# Designing a nanobody against a Halolactibacillus flagellar protein

The surface this nanobody covers on its target, a flagellar protein from Halolactibacillus, is made of helices and adjoining loops, where glutamines mingle with aliphatic side chains, a methionine and a tryptophan. All structures and outcomes here are computed predictions, and none has been measured.

Target sequence: MGIDINPLPKQAMLPSTRQIKEPLKPSQTFQSVLQQKKSVLTLTKHAQERMVERNIVLNQEKWQSIATQVEKAKQKGITDSLVLTNEAALVVSAKNQTVITMMDRQEASEKIFTNINGTIIID

Starting nanobody: QVQLQESGGGLVQAGGSLRLSCTASGRTDSIAIMGWFRQAPGKEREFVATVMWSAGNTDYADSVKGRFTISRDNAKNTVYLQMNSLKPEDTAVYYCAASNTVILQNPGQADYWGQGTQVTVSS

Computed backbone of the complex, before any changes:
């Protein structure tokens, strides 16, 4: 009861219910949780140097996607992951959630990656 | 410990400009990204802009894009926020923030905060 547009009776309204499924509410909750969750993805000094040397630019949305997938990989028991994006290939310790090195995609196309037990592809 | 010290806030007429500065001191070698958040009275602290420390990549909230420019001076451990075309809705306390991780888009992702500097834009 409480709010009636109704009323009514008592109704019903309730509507109670329908406050409700507005996509706005689930969207706000989902985005709030994602925005408040602290990322743990770090870069080694070596990875930072490579990013500068190769002029690799990843925006904050892309970094968030990488961090999210690396966390999922860690939860699956992956220790060392190759992350492929349109801009770069990243070698990531999923265990430590740390980017070990990175390279642009042209450089990556002729590399052999060893000791990788998971691969993450991000558009 | 890392300390962040902001300066440059003040009162300005709508349409005007201000430049904020934030200098980091202490054990700054682990900082990967720095940026600015702001908090208007009665509102939650919100993202304004970030710059990655080594690579210089920037990101901006939609509400300030095109009007604000973030930059850094690595030699001085300082980031700047040039705020142009200021509007009354830009009135807020502006906080410098830094993180040891590569992502800084919401307050929970910051590892370090400054004390804040007031910016007031009169109409």
């Amino acid at each position: 009861m409480g709010i009636d547009i109704n009323p009514l009776p008592k109704q019903a309204m309730l509507p109670s219910t329908r406050q409700i499924k507005e996509p706005l509410k689930p969207s706000q909750t989902f985005q709030s949780v994602l925005q408040q969750k602290k990322s743990v993805l770090t870069l080694t000094k070596h990875a930072q140097e490579r990013m500068v040397e190769r002029n690799i630019v990843l925006n904050q949305e892309k970094w968030q996607s990488i961090a999210t997938q690396v966390e999922k990989a860690k939860q699956k028991g992956i220790t060392d992951s190759l992350v492929l994006t349109n801009e770069a290939a990243l070698v990531v310790s999923a265990k430590n959630q740390t980017v070990i090195t990175m390279m642009d995609r042209q450089e990556a196309s002729e590399k052999i990656f060893t000791n990788i037990n998971g691969t993450i592809i991000i558009d | 410990q890392v300390q962040l010290q902001e300066s440059g806030g003040g009162l300005v007429q709508a349409g005007g400009s201000l430049r904020l500065s934030c200098t980091a001191s202490g054990r700054t070698d682990s900082i990967a990204i720095m940026g600015w958040f702001r908090q208007a009275p009665g509102k939650e602290r919100e993202f304004v802009a970030t710059v990655m420390w080594s690579a210089g990549n920037t990101d901006y909230a939609d509400s300030v894009k095109g009007r604000f420019t973030i930059s850094r001076d690595n030699a001085k451990n300082t980031v700047y926020l040039q705020m142009n075309s200021l509007k009354p809705e830009d009135t807020a306390v502006y906080y410098c923030a830094a993180s040891n991780t590569v992502i800084l888009q919401n307050p929970g992702q910051a590892d370090y905060w400054g004390q804040g500097t007031q910016v007031t834009v009169s109409s």

Residues are numbered sequentially along each chain, without an antibody scheme. Target residues are always marked as such, and all others belong to the binder. At the start, the binder's CDR2 loop lies against target Q48, M51, V57, Q60 and W63, while CDR3 spans target residues from Q36 to L43 along with target Q60, W63 and Q64. Each variant is made from the template, the best design so far, which is initially the starting nanobody.

1. I33V changes a CDR1 residue that grazes target Q60, and N106P changes a CDR3 residue resting on target Q36. Does this variant retain, exceed or fall short of the template's predicted binding? It falls short, and the template stays. The pose shifts: V33 still grazes target Q60, while P106 leaves target Q36 and only brushes target Q64. N57 and D59 gain hydrogen bonds to the target backbone, evidently too little to compensate. Proline may constrain CDR3 unfavorably, but the two mutations cannot be judged separately.

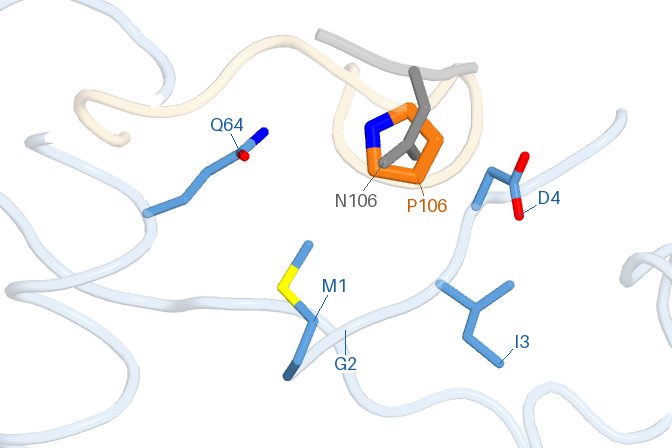
N106P is shown with target M1, G2, I3, D4 and Q64, the old binder laid onto the new pose, with the old side chain gray, the new one orange and target residues blue. The close-ups each come from a single predicted structure, whose polar contacts are dashed; a bond that most other predictions lack is treated as absent in the text.

2. G108S adds a small polar side chain to a CDR3 glycine that lightly touches target Q36 and K38. Going by predicted binding, would I regret ordering it? Not really; binding is about the same, and the template is kept. S108 makes no lasting contact with the target, which suggests that the glycine's light contacts contribute little.

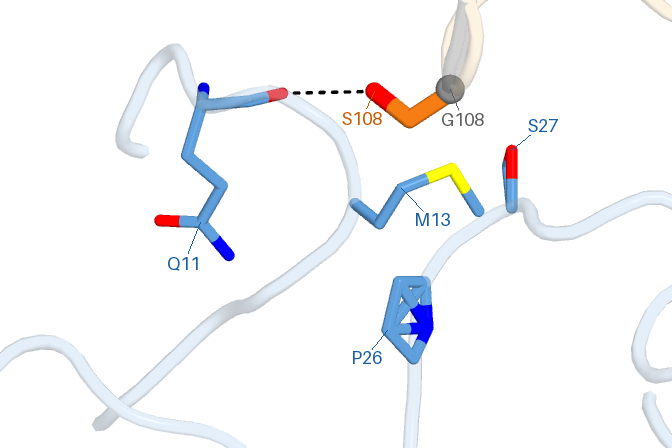
G108S is shown with target Q11, M13, P26 and S27, the old binder superimposed on the new pose.

3. V102S replaces a CDR3 valine that nestles against target L41, L43 and W63, and whose backbone hydrogen-bonds to target Q60 and the backbone of target L41. True or false: this mutation is predicted to favor binding. False; binding is about unchanged, and the template stands. The pose is different, however. S102 sits against target M51 and W63 and hydrogen-bonds to the backbone of target I56 and L58. These polar bonds may offset the lost hydrophobic contacts, so similar outcomes need not mean similar interfaces.

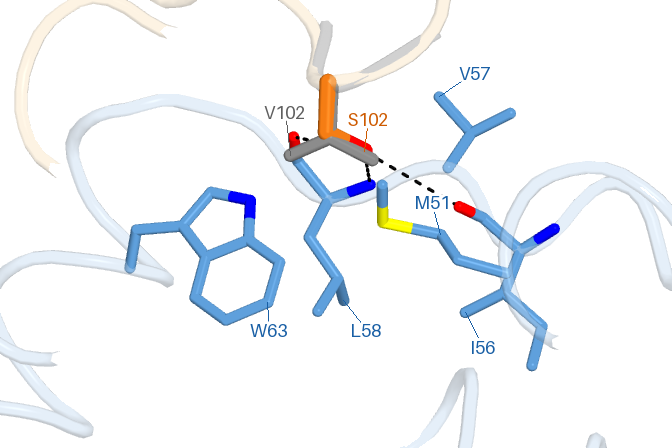
V102S is shown with target M51, I56, V57, L58 and W63, the old binder laid onto the new pose.

4. V102L lengthens the same valine, in its place among target L41, L43 and W63. Would one anticipate weaker binding than the template's? Yes, far weaker binding is predicted, so valine stays. L102 keeps the valine's contacts and adds target T42, but the pose shifts. Although D59 and T101 gain hydrogen bonds to the target backbone, A55 loses target M51 and N57 loses target V57. The extra bulk probably fits only at the expense of CDR2's seating.

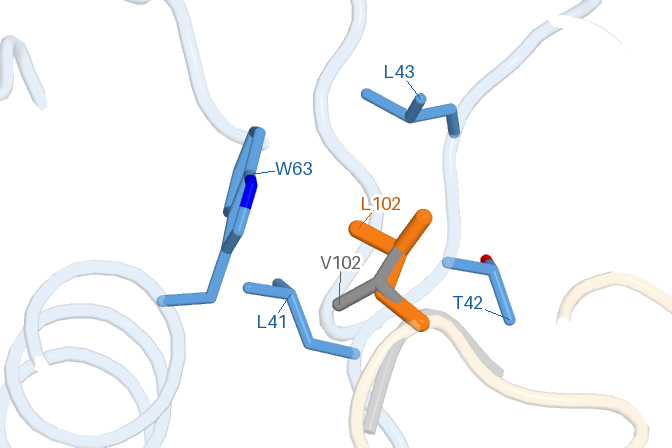
V102L is shown with target L41, T42, L43 and W63.

5. N100E and T101I alter CDR3 neighbors, the first skimming target T42 and the second leaning on target V40. Hypothetically, would they make binding worse or better? Far worse, by prediction, and neither is kept. The variant has no reliable modelled placement, so contacts cannot explain the result. Either the new charge or the larger hydrophobic group might disturb the approach to V102.

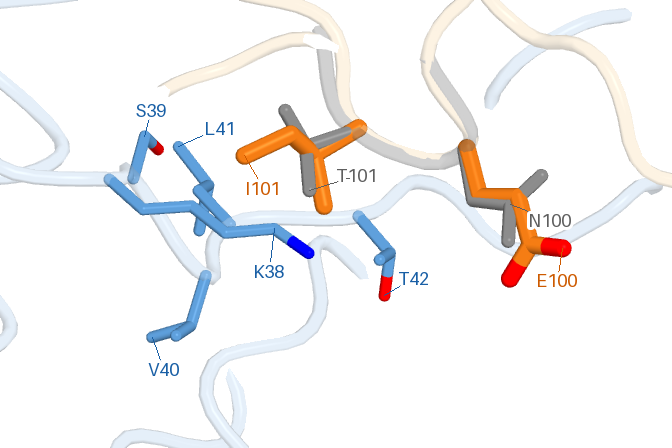
T101I and N100E are shown with target K38, S39, V40, L41 and T42, the variant laid onto the earlier pose.

6. In CDR3, P107A replaces a proline with no stable target contact, and G108N replaces the glycine brushing target Q36 and K38. Should I expect them to leave binding intact or change it? Change it, for the better, according to the prediction, and this variant becomes the template. A107 still has no steady partner, and N108 only grazes target Q35 and K38. The contacts do not explain the gain, which may come from either mutation's effect on loop shape.

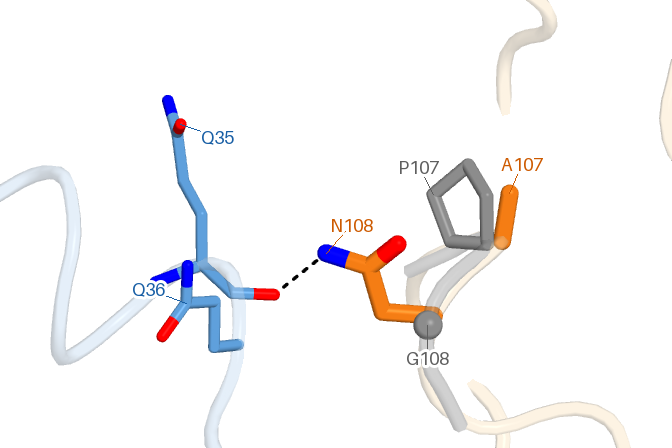
G108N and P107A are shown with target Q35 and Q36.

7. S54F puts an aromatic ring in place of a CDR2 serine that hydrogen-bonds to target Q48. Does the variant retain, exceed or fall short of the template's computed binding? It falls short and is set aside. F54 lies against target Q48 without the hydrogen bond. M52 gains contact with target M51, but I103 loses target S39, and Q105 loses a hydrogen bond to target Q60. In this template, the new packing apparently does not repay the losses.

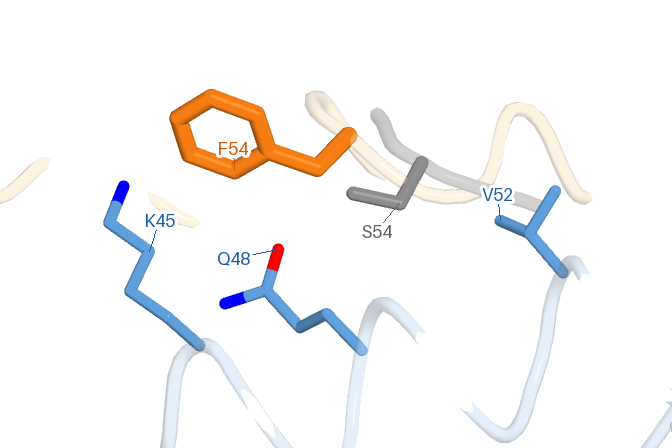
S54F is shown with target K45, Q48 and V52.

8. T50D changes a CDR2 residue at the fringe of target Q60, and N100G removes the CDR3 side chain skimming target T42. Would I regret ordering this pair? Probably; predicted binding gets far worse, and the template is unchanged. No dependable pose emerges to show why. Aspartate may bring a poorly accommodated charge, or glycine may loosen CDR3.

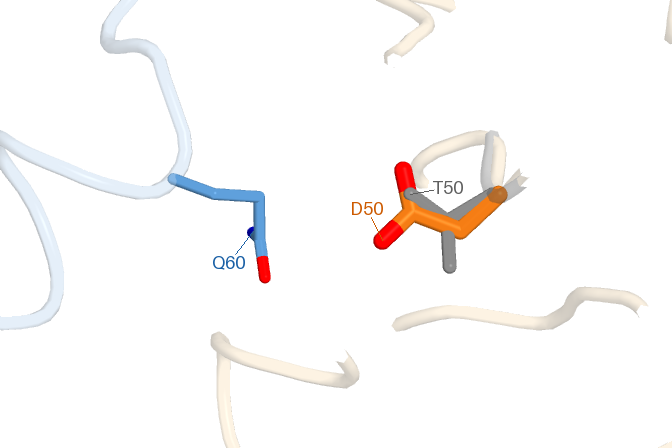
T50D is shown with target Q60, the variant laid onto the earlier pose.

9. Q109W enlarges a CDR3 glutamine that, in this template, lightly touches target K38 and Q64. True or false: the mutation would favor binding. False; it is predicted to disfavor binding strongly, so glutamine stays. The binder can no longer be placed with confidence. A bulky indole plausibly suits these polar neighbors less well than a flexible amide does.

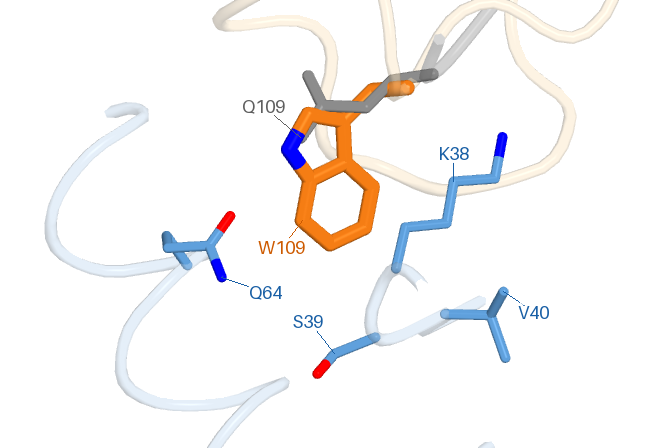
Q109W is shown with target K38, S39, V40 and Q64.

10. I103L moves the branch point of a CDR3 side chain that lies against target S39, W63 and Q64. Would one anticipate this variant to bind less well than the template? No; better binding is predicted, and it becomes the template. L103 touches the same residues, while D59 gains a hydrogen bond to the backbone of target Q60 and Q105 loses its bond to that residue. Since the two side chains have the same size, the benefit probably comes from shape, with leucine fitting more comfortably along the target helix.

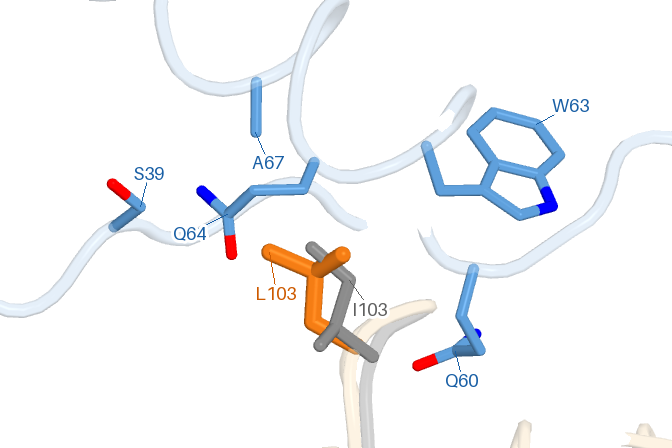
I103L is shown with target S39, Q60, W63, Q64 and A67.

11. S54F and N57V together replace the serine hydrogen-bonded to target Q48 and a CDR2 asparagine that touches target V57 and hydrogen-bonds to the backbone of target L58. Hypothetically, is this binder worse or better? Better, by prediction, and both mutations enter the template. F54 rests on target Q48, binder V57 meets target V57, and L103 now also reaches target V40 and A67. Nonpolar packing may outweigh the lost hydrogen bonds. Because S54F alone is unfavorable in variant 7, its effect may depend on N57V or I103L, or N57V may simply cover its cost.

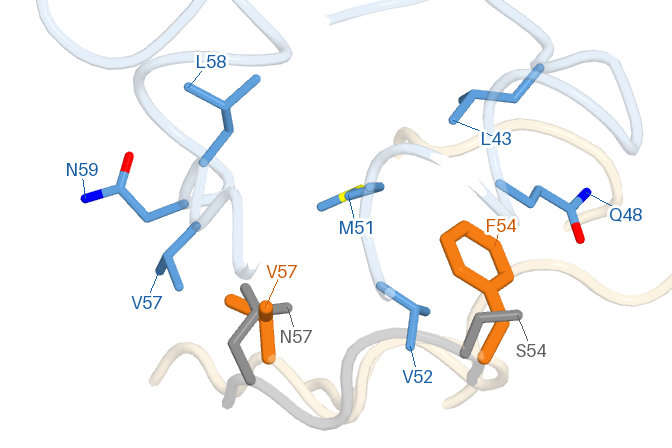
N57V and S54F are shown with target L43, Q48, M51, V52, V57, L58 and N59.

12. L104V shortens a CDR3 leucine whose backbone hydrogen-bonds to target Q60. Should I expect binding to stay intact or change? Expect a change, much for the worse, so leucine is retained. V104 preserves the hydrogen bond, but L103 loses target V40 and A67, and D59 loses target N59. The leucine side chain probably helps position its neighbors, even though the residue meets the target through its backbone.

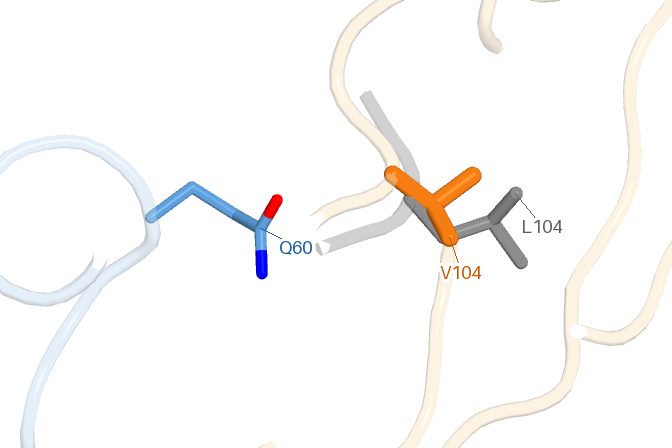
L104V is shown with target Q60, the old binder laid onto the new pose.

13. In CDR2, M52I replaces a methionine lying against target M51 and W63, and A55F enlarges an alanine touching target M51. Does this variant retain, exceed or fall short of the template's predicted binding? It falls far short and is dropped. Its pose is too uncertain to read contacts from. Phenylalanine may crowd a space suited to a methyl group, or isoleucine may lack methionine's flexible reach.

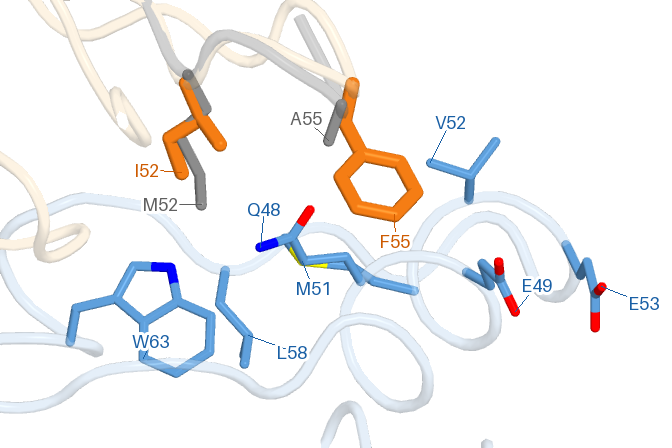
A55F and M52I are shown with target residues including Q48, M51, V52 and W63, the variant laid onto the earlier pose.

14. D59L replaces a CDR2 aspartate that contacts target N59 and Q60 and hydrogen-bonds to the latter's backbone. Is it a mutation I would regret ordering? Probably; computed binding is far worse, and aspartate stays. No trustworthy pose is found. Leucine has a roughly similar outline but cannot accept a hydrogen bond with its side chain, suggesting that polarity matters here.

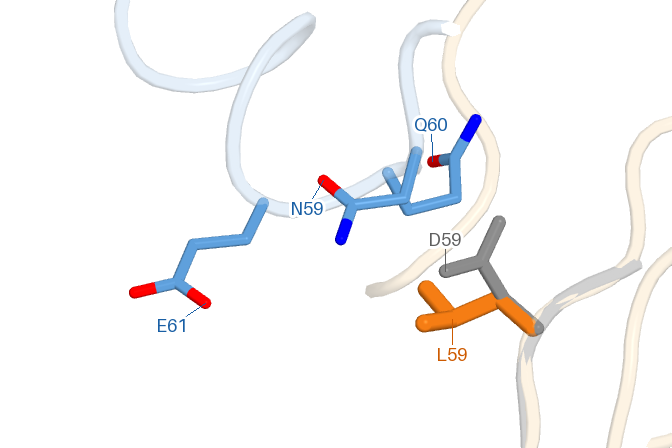
D59L is shown with target N59, Q60 and E61, the variant laid onto the earlier pose.

15. I33L changes the CDR1 residue grazing target Q60, and L104I changes the leucine whose backbone bonds to that same glutamine. True or false: the pair would favor binding. False; it is predicted to disfavor binding, and the template stands. Both positions keep their contacts, and T50 and Q105 gain interactions with target Q60, but L103 again loses target V40 and A67. The echo of L104V suggests that branching next to the backbone suits position 104 poorly, though I33L may contribute.

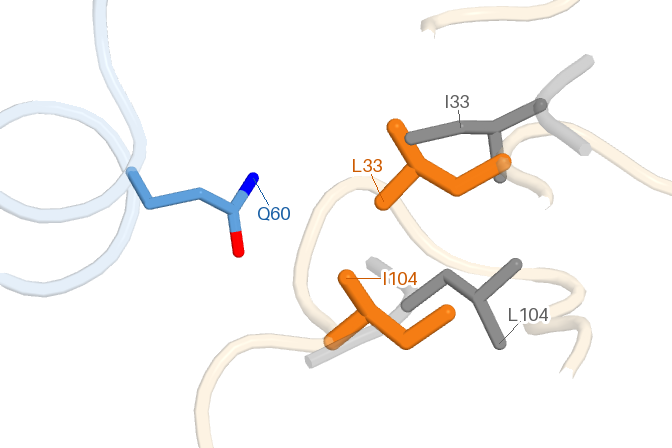
L104I and I33L are shown with target Q60.

16. I33Y and D59Y put tyrosines in place of the isoleucine brushing target Q60 and the aspartate engaging target N59 and Q60. Would one anticipate weaker binding than the template's? Yes, far weaker binding is predicted, and neither mutation is kept. The modelled complex has no convincing arrangement. Losing aspartate may be enough, as D59L suggests, and two large rings could also crowd target Q60.

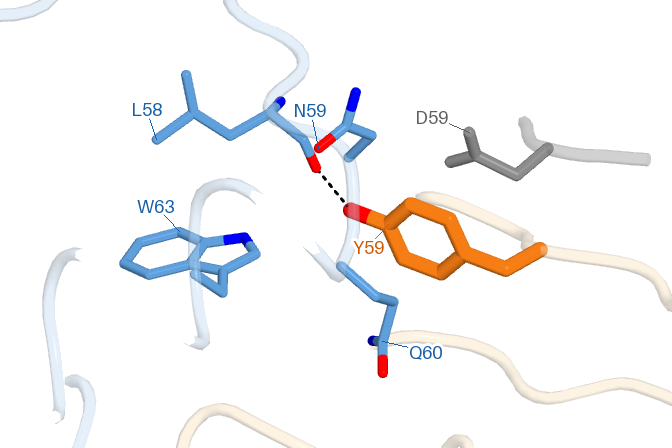
D59Y is shown with target L58, N59, Q60 and W63.

The best design overall is variant 11, which carries S54F, N57V, I103L, P107A and G108N. It is predicted to bind far better than the starting nanobody, and its interface is modelled with confidence.

Final sequence: QVQLQESGGGLVQAGGSLRLSCTASGRTDSIAIMGWFRQAPGKEREFVATVMWFAGVTDYADSVKGRFTISRDNAKNTVYLQMNSLKPEDTAVYYCAASNTVLLQNANQADYWGQGTQVTVSS

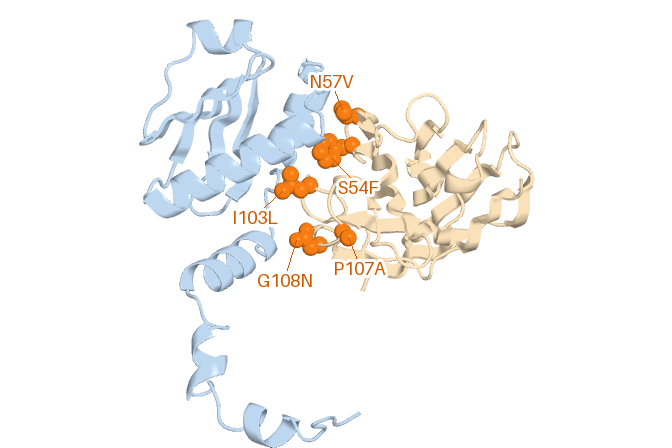
The whole final complex is shown with the target pale blue, the binder pale orange and the side chains that differ from the start as orange spheres.

The predictions favor an aliphatic CDR3 core of particular shape. V102 sits against target L41, L43 and W63 and pairs with the backbone of target L41. L103 spreads across target S39, V40, W63, Q64 and A67, and L104 appears to support it while bonding through its backbone to target Q60. Polar residues surround this core: T101 touches target T42, Q105 touches target Q60, Q109 hydrogen-bonds to target Q64, and D111 forms a salt bridge with target K38. Alanine and asparagine at 107 and 108 are favored as a pair, despite little direct contact.

In CDR2, the predictions favor a hydrogen-bonding aspartate at 59 beside a nonpolar face. That face consists of flexible M52, small A55, and F54 and V57 introduced together, and it covers target Q48, M51, V57 and W63.

They argue against leucine at 59 or 102, valine and possibly isoleucine at 104, tryptophan at 109, and S54F without its accompanying mutations. The unfavorable changes at 33, 50, 52, 55, 100, 101 and 106 all come in pairs, so they call for caution without showing which single residue is responsible.